# A nanobody against a bacterial nucleotidyltransferase

The target was a bacterial nucleotidyltransferase: MKKYENYVSALNSLRKAPEQDLGNDFIQSGIIDKFGLQFELGWKLFKALLAYEGDPVSASGSPRDVLKTAFQYYDFMDESLWLRMLRDRNDSAHIYDEERARRLVDAIIADYIPEFERANQGLVARYGEALND

The starting nanobody was: EVQVVESGGGLVQPGGSLRLSCAASGFTISSSHIMLGWYRQAPGNQHERVAIIYKNDRIDYPDSVKGRFTISRDNAKNTGYLQMNSLKSEDTAVYYCAAIRTRKGAYDYWGQGTQVTVSS

Structure prediction before any mutation:
């Protein structure tokens, strides 16, 4: 499944964020951009998997609708955390100072990367070979 | 053994009603980690979901059956139901019950299907 491969490839890059020079504002911006990509790949991966499950939410263009329905199917998801990620992704276009950027980077490393990893593990456990086609 | 078995299909005239049953064995149909769904497949078509009870008990139907079909379950009998009213010829299909498990390592349980034919 191409969407799953893209999710994993992006996560391989994003998970290196703790190893970077986090005081550097270009590095902070890079981590925030990689988070945004990872989040987009994640909710769109859920959308595709919910289409596989036959759920009509797969026709929605709303990441919020997709995430709320995905939580019904996936016990491994922390729904409140995914909705926080959606809010932070939407708000990231308004980050004009390093203090706000650093707080988002800290949340990405402490909370969001582990959630993306749990989603990967949970999807493998649920779908197995179907993810790889 | 874990399984679901559908029953209650048959031949009915347009405008008629049928009630399908989904008997679960080897697991509890009301578990908070189980969602109950009804699907149908006409020849040459893909499966279409016609009803679901999500794990938070929210119920959803596609527009094609909304107001005519009602999903329910009887926890004491460990059985799900699909009440189908005002049946139309386009409702003719094999109907499947699915128990969708949401836990890690879960496997969805599908029945063998029951034929519903709406014909004059």

Residues are numbered sequentially along each chain, not by an antibody scheme. All structures and binding outcomes here were predicted computationally, and none was measured experimentally.

The site centred on the target's helical T69, F71, Q72 and Y73 and the loop residue D75, flanked by E53 to P56 and a helix carrying A125 and R126. The nanobody met the centre with H33 and M35 of CDR1, Y54, K55 and N56 of CDR2, and I100 and T102 of CDR3. On the flanks, its framework R49 paired with target D55, while its R101 and D108 reached target R126. Each trial was made from, and compared with, the best design so far, called the baseline.

## CDR2 and the central helix

Trial 1, D60Y, gave a predicted loss. The aspartate had only grazed target P56, and the tyrosine variant could not be placed with confidence. So marginal a contact does not explain the result.

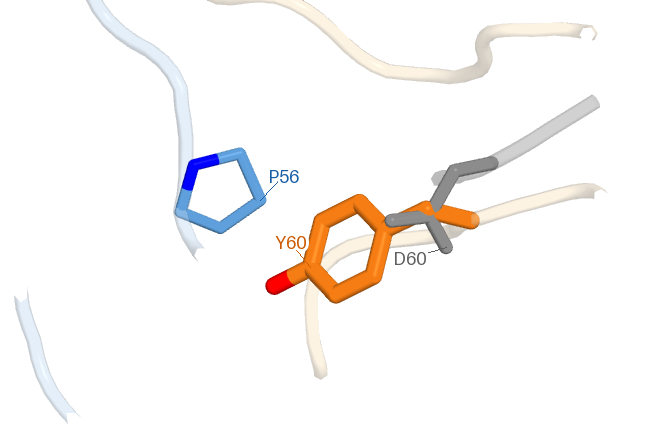
D60Y beside target P56, with the old side chain in gray, the new one in orange and the target in blue. Each close-up shows one of several predicted models, with close polar atoms joined by dashes; a bond that most other predictions lack is treated as absent in the text.

Trial 2 combined I52R and Y54H, for a large predicted loss. Binder I52 had brushed target Y73, while Y54 had hydrogen-bonded to target D55 and lain against T69, Q72 and Y73. No reliable complex emerged. Histidine may be too short to reach D55, or arginine too long and charged for its position, but the two effects cannot be separated.

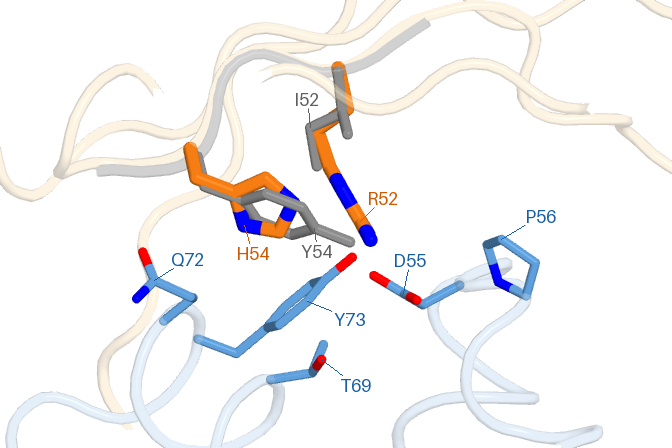
I52R and Y54H laid onto the baseline pose, with target D55, P56, T69, Q72 and Y73.

In trial 3, K55Q brought a large predicted loss. The lysine had formed a salt bridge with target D75, hydrogen-bonded to the F71 backbone and rested against F71 and Q72, with its own backbone bonded to Q72. Glutamine left the binding mode uncertain, plausibly because a neutral amide cannot replace the charge pair.

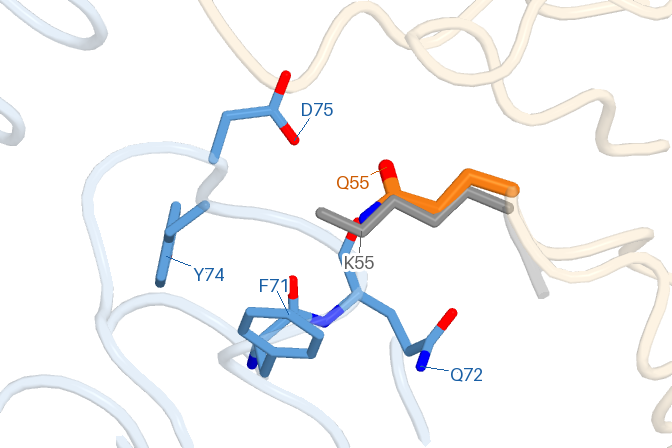
K55Q laid onto the baseline pose, with target F71, Q72, Y74 and D75.

## CDR3 and CDR2 across the site

Trial 4, R101F, produced a predicted gain and became the baseline. Both residues hydrogen-bonded to target R126 through their backbone, so the contacts offer no explanation. Removing a positive charge near that arginine may have helped.

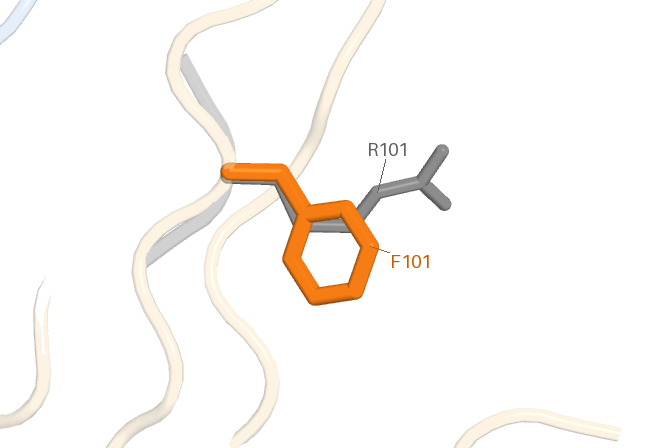
R101F, with no target residue close enough to be drawn.

Y54W and D108N came together in trial 5, and the predicted loss was large. Binder Y54 had bonded to target D55 and leaned on T69 and Q72, while D108 had made a salt bridge with target R126, close to the like-charged E53. The variant had no dependable placement. Tryptophan lacks the hydroxyl and asparagine the charge, so either could be responsible.

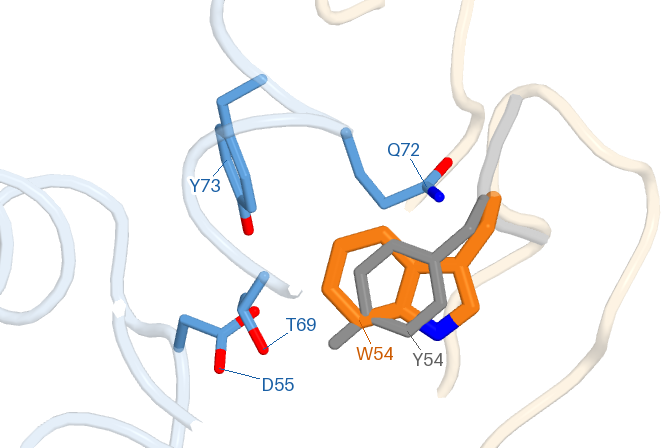
Y54W with target D55, T69, Q72 and Y73.

Trial 6 paired R58L with R103Q and gave a large predicted loss. Binder position 58 traded a glancing contact with target T69 for one with Q72, and position 103 stayed at the fringe of target D75. Nearby, binder N56 lost its backbone hydrogen bond and packing with Q72. The arginines may have supported the loops or complemented the target's acidic residues, though neither was tested alone.

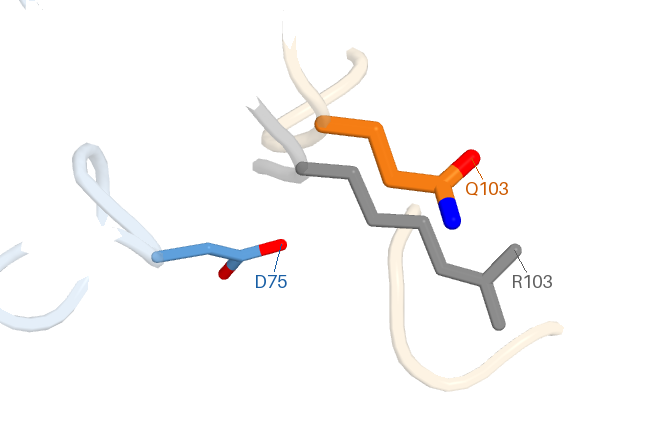
R103Q beside target D75.

With K55L, trial 7 showed a large predicted loss. Leucine can offer hydrophobic contact to target F71 and Q72, but has no amine for D75 or the F71 backbone, and the complex became uncertain. Together with K55Q, this suggests that lysine's charged tip and reach mattered.

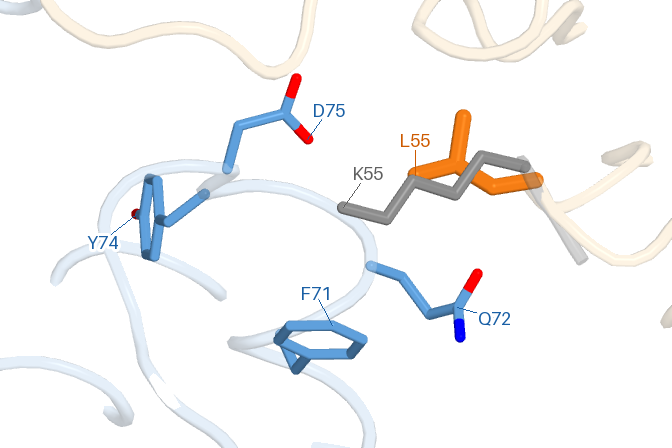
K55L laid onto the baseline pose, with target F71, Q72, Y74 and D75.

Trial 8 made the substitution D108E, at a large predicted loss. Glutamate remained near target E53 but lost the salt bridge to R126, and binder K104 came away from target A125. One extra methylene apparently spoiled the attraction while preserving the repulsion.

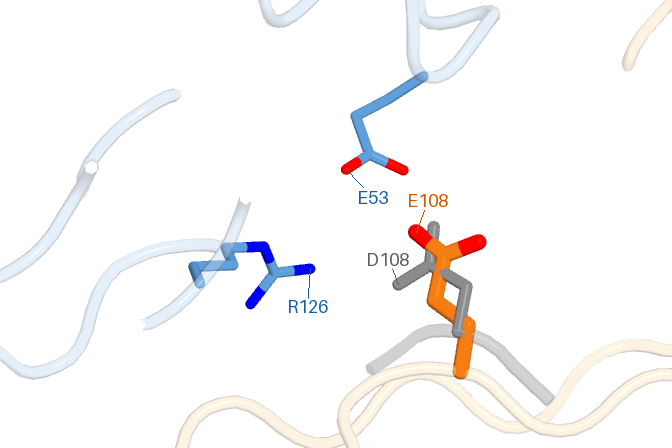
D108E with target E53 and R126.

## CDR1 and CDR3 around target Y73

In trial 9, M35V with R103Y led to a large predicted loss. Binder M35 had lain across target Q72 and Y73, whereas R103 had only skimmed target D75. The variant could not be positioned reliably. A short, branched valine may not span the same surface, although the tyrosine could also have contributed.

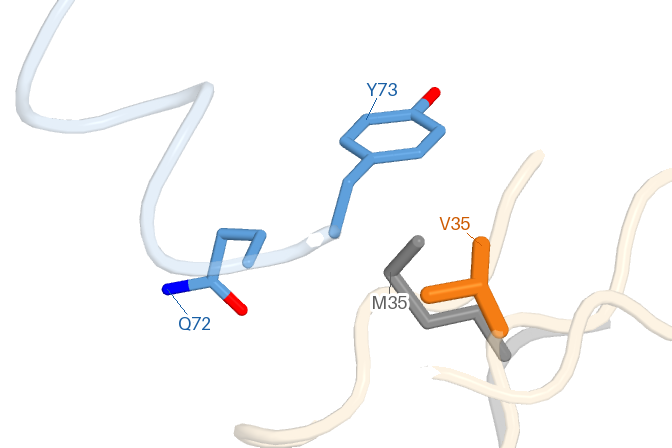
M35V with target Q72 and Y73.

Trial 10 joined M35Q to I100R, and a large predicted loss followed. Both original side chains had made nonpolar contact with target Y73, the methionine also meeting Q72, and no convincing arrangement replaced theirs. Polar or charged groups probably suit this aromatic patch poorly, but neither substitution was isolated.

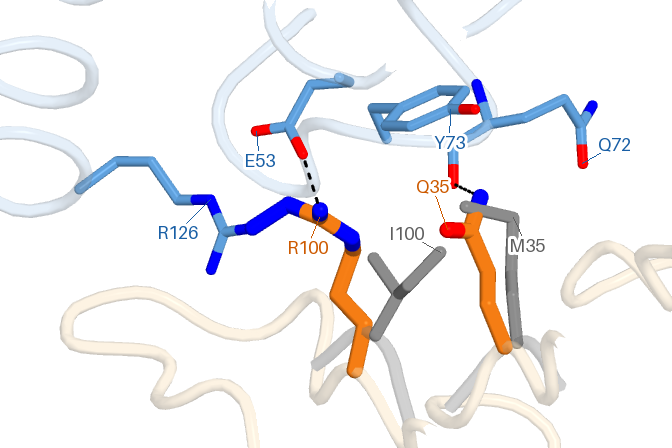
M35Q and I100R with target E53, Q72, Y73 and R126.

## Along CDR3, and across to CDR2

Trial 11, K104R with Y107Q, yielded a predicted gain, and both were carried forward. The lysine had contacted target A125, and arginine extended this to G122. Neither residue at binder position 107 held a steady target contact, and binder Y54 lost its packing against target T69. The broader contact on the flanking helix might explain the gain, but the credit belongs to the pair.

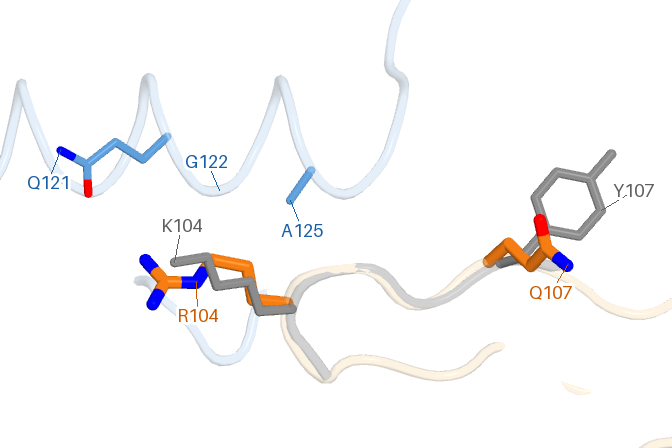
K104R and Y107Q with target Q121, G122 and A125.

F101R and T102V, in trial 12, gave a large predicted loss. Binder F101 had bonded through its backbone to target R126. T102 had sat against target Y73 and held D75 through both backbone and side-chain hydrogen bonds. Valine has threonine's shape without its hydroxyl, which may be partly why the variant found no secure placement.

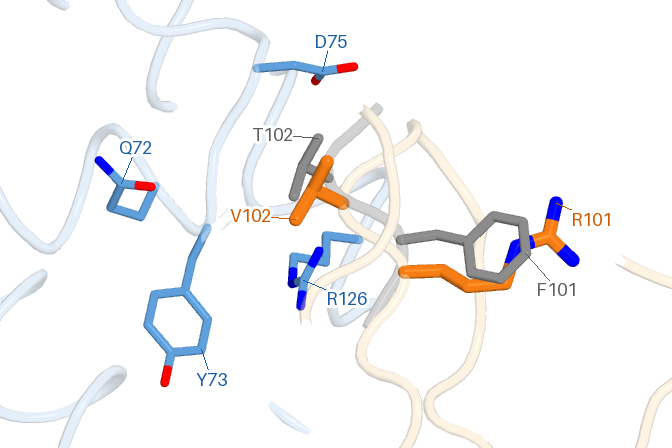
F101R and T102V with target Q72, Y73, D75 and R126.

Trial 13 tested F101R alone and returned a predicted loss. The backbone bond to target R126 survived, so the preference for phenylalanine again lay outside the direct contacts. This loss was smaller than in trial 12, implying that T102V had added a cost of its own.

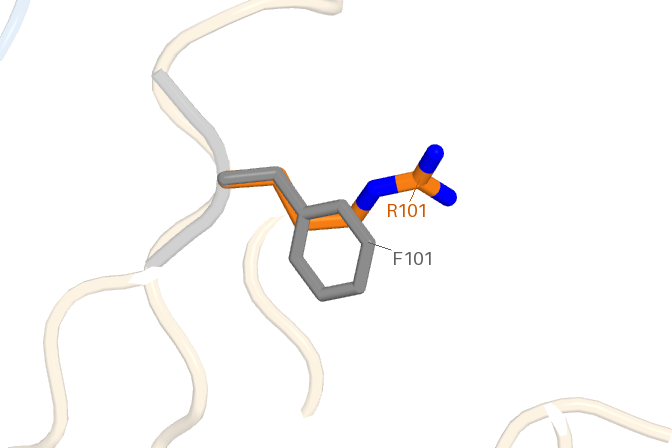
F101R, with no target residue near enough to be shown.

Back in CDR2, trial 14 introduced Y54P, with a large predicted loss. Tyrosine had bonded to target D55 and rested on Q72, and the proline variant's position was unresolved. Proline constrains the backbone and, like the histidine and tryptophan tried here, lacks the phenolic hydroxyl that seems to suit D55.

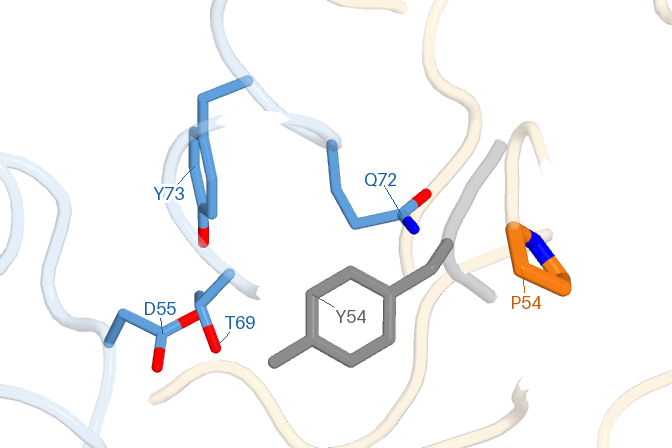
Y54P with target D55, T69, Q72 and Y73.

Trial 15, T102N, resulted in a large predicted loss. Threonine had engaged target Y73 and D75, whereas asparagine gave no trustworthy complex. Since nonpolar valine and polar asparagine both fared poorly, the position probably needs threonine's compact combination of methyl and hydroxyl.

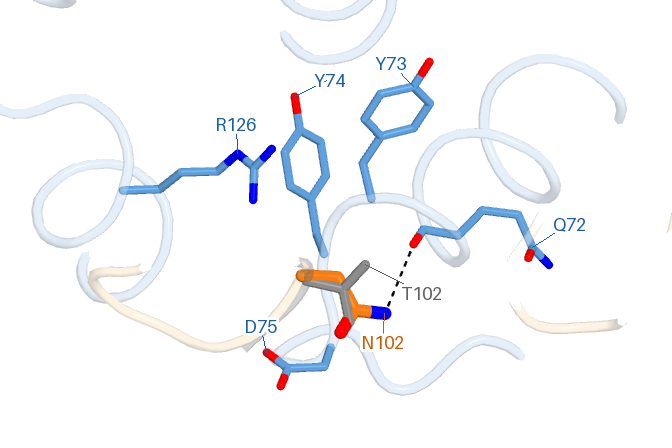
T102N with target Q72, Y73, Y74, D75 and R126.

In trial 16, A106G gave a predicted gain and was kept. Alanine and glycine alike only brushed target R126. Elsewhere, binder R49 recovered its hydrogen bond to target Y73 and binder Y54 its contact with target T69, while binder R104 left target G122. Glycine's backbone freedom may have let CDR3 relax and the nanobody settle differently.

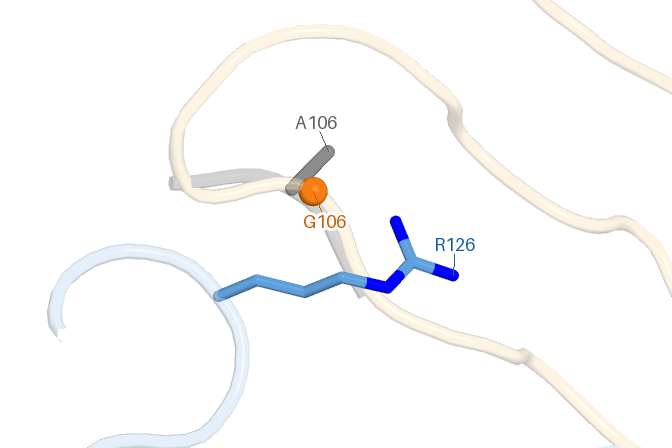
A106G beside target R126.

## The whole interface

The best design of the series carried R101F, K104R, A106G and Y107Q, a large predicted gain over the start.

Its sequence was: EVQVVESGGGLVQPGGSLRLSCAASGFTISSSHIMLGWYRQAPGNQHERVAIIYKNDRIDYPDSVKGRFTISRDNAKNTGYLQMNSLKSEDTAVYYCAAIFTRRGGQDYWGQGTQVTVSS

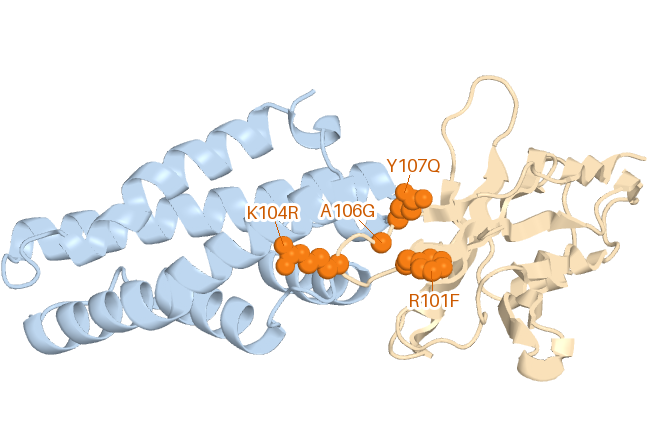
The final complex, with the target in pale blue, the nanobody in pale orange and side chains that differ from the start as orange spheres.

The predictions favored a binder that surrounds target Q72 and Y73 and meets the neighbouring charges precisely. On the nanobody, that meant tyrosine at 54 for target D55, lysine at 55 and threonine at 102 for target D75, and the short acid aspartate at 108 for target R126. Nonpolar M35 and I100 covered target Y73, though they were changed only in paired substitutions. Binder R49 and N56 also carried the interface but were never varied.

The predicted gains came at the margins of CDR3, from phenylalanine at 101, glycine at 106, and arginine at 104 together with glutamine at 107. The predictions disfavored neutralizing K55, replacing Y54 or T102, lengthening D108, or making positions 35 and 100 polar together. Light contact was no guarantee of tolerance either, since D60Y and the pair R58L and R103Q both lowered predicted binding.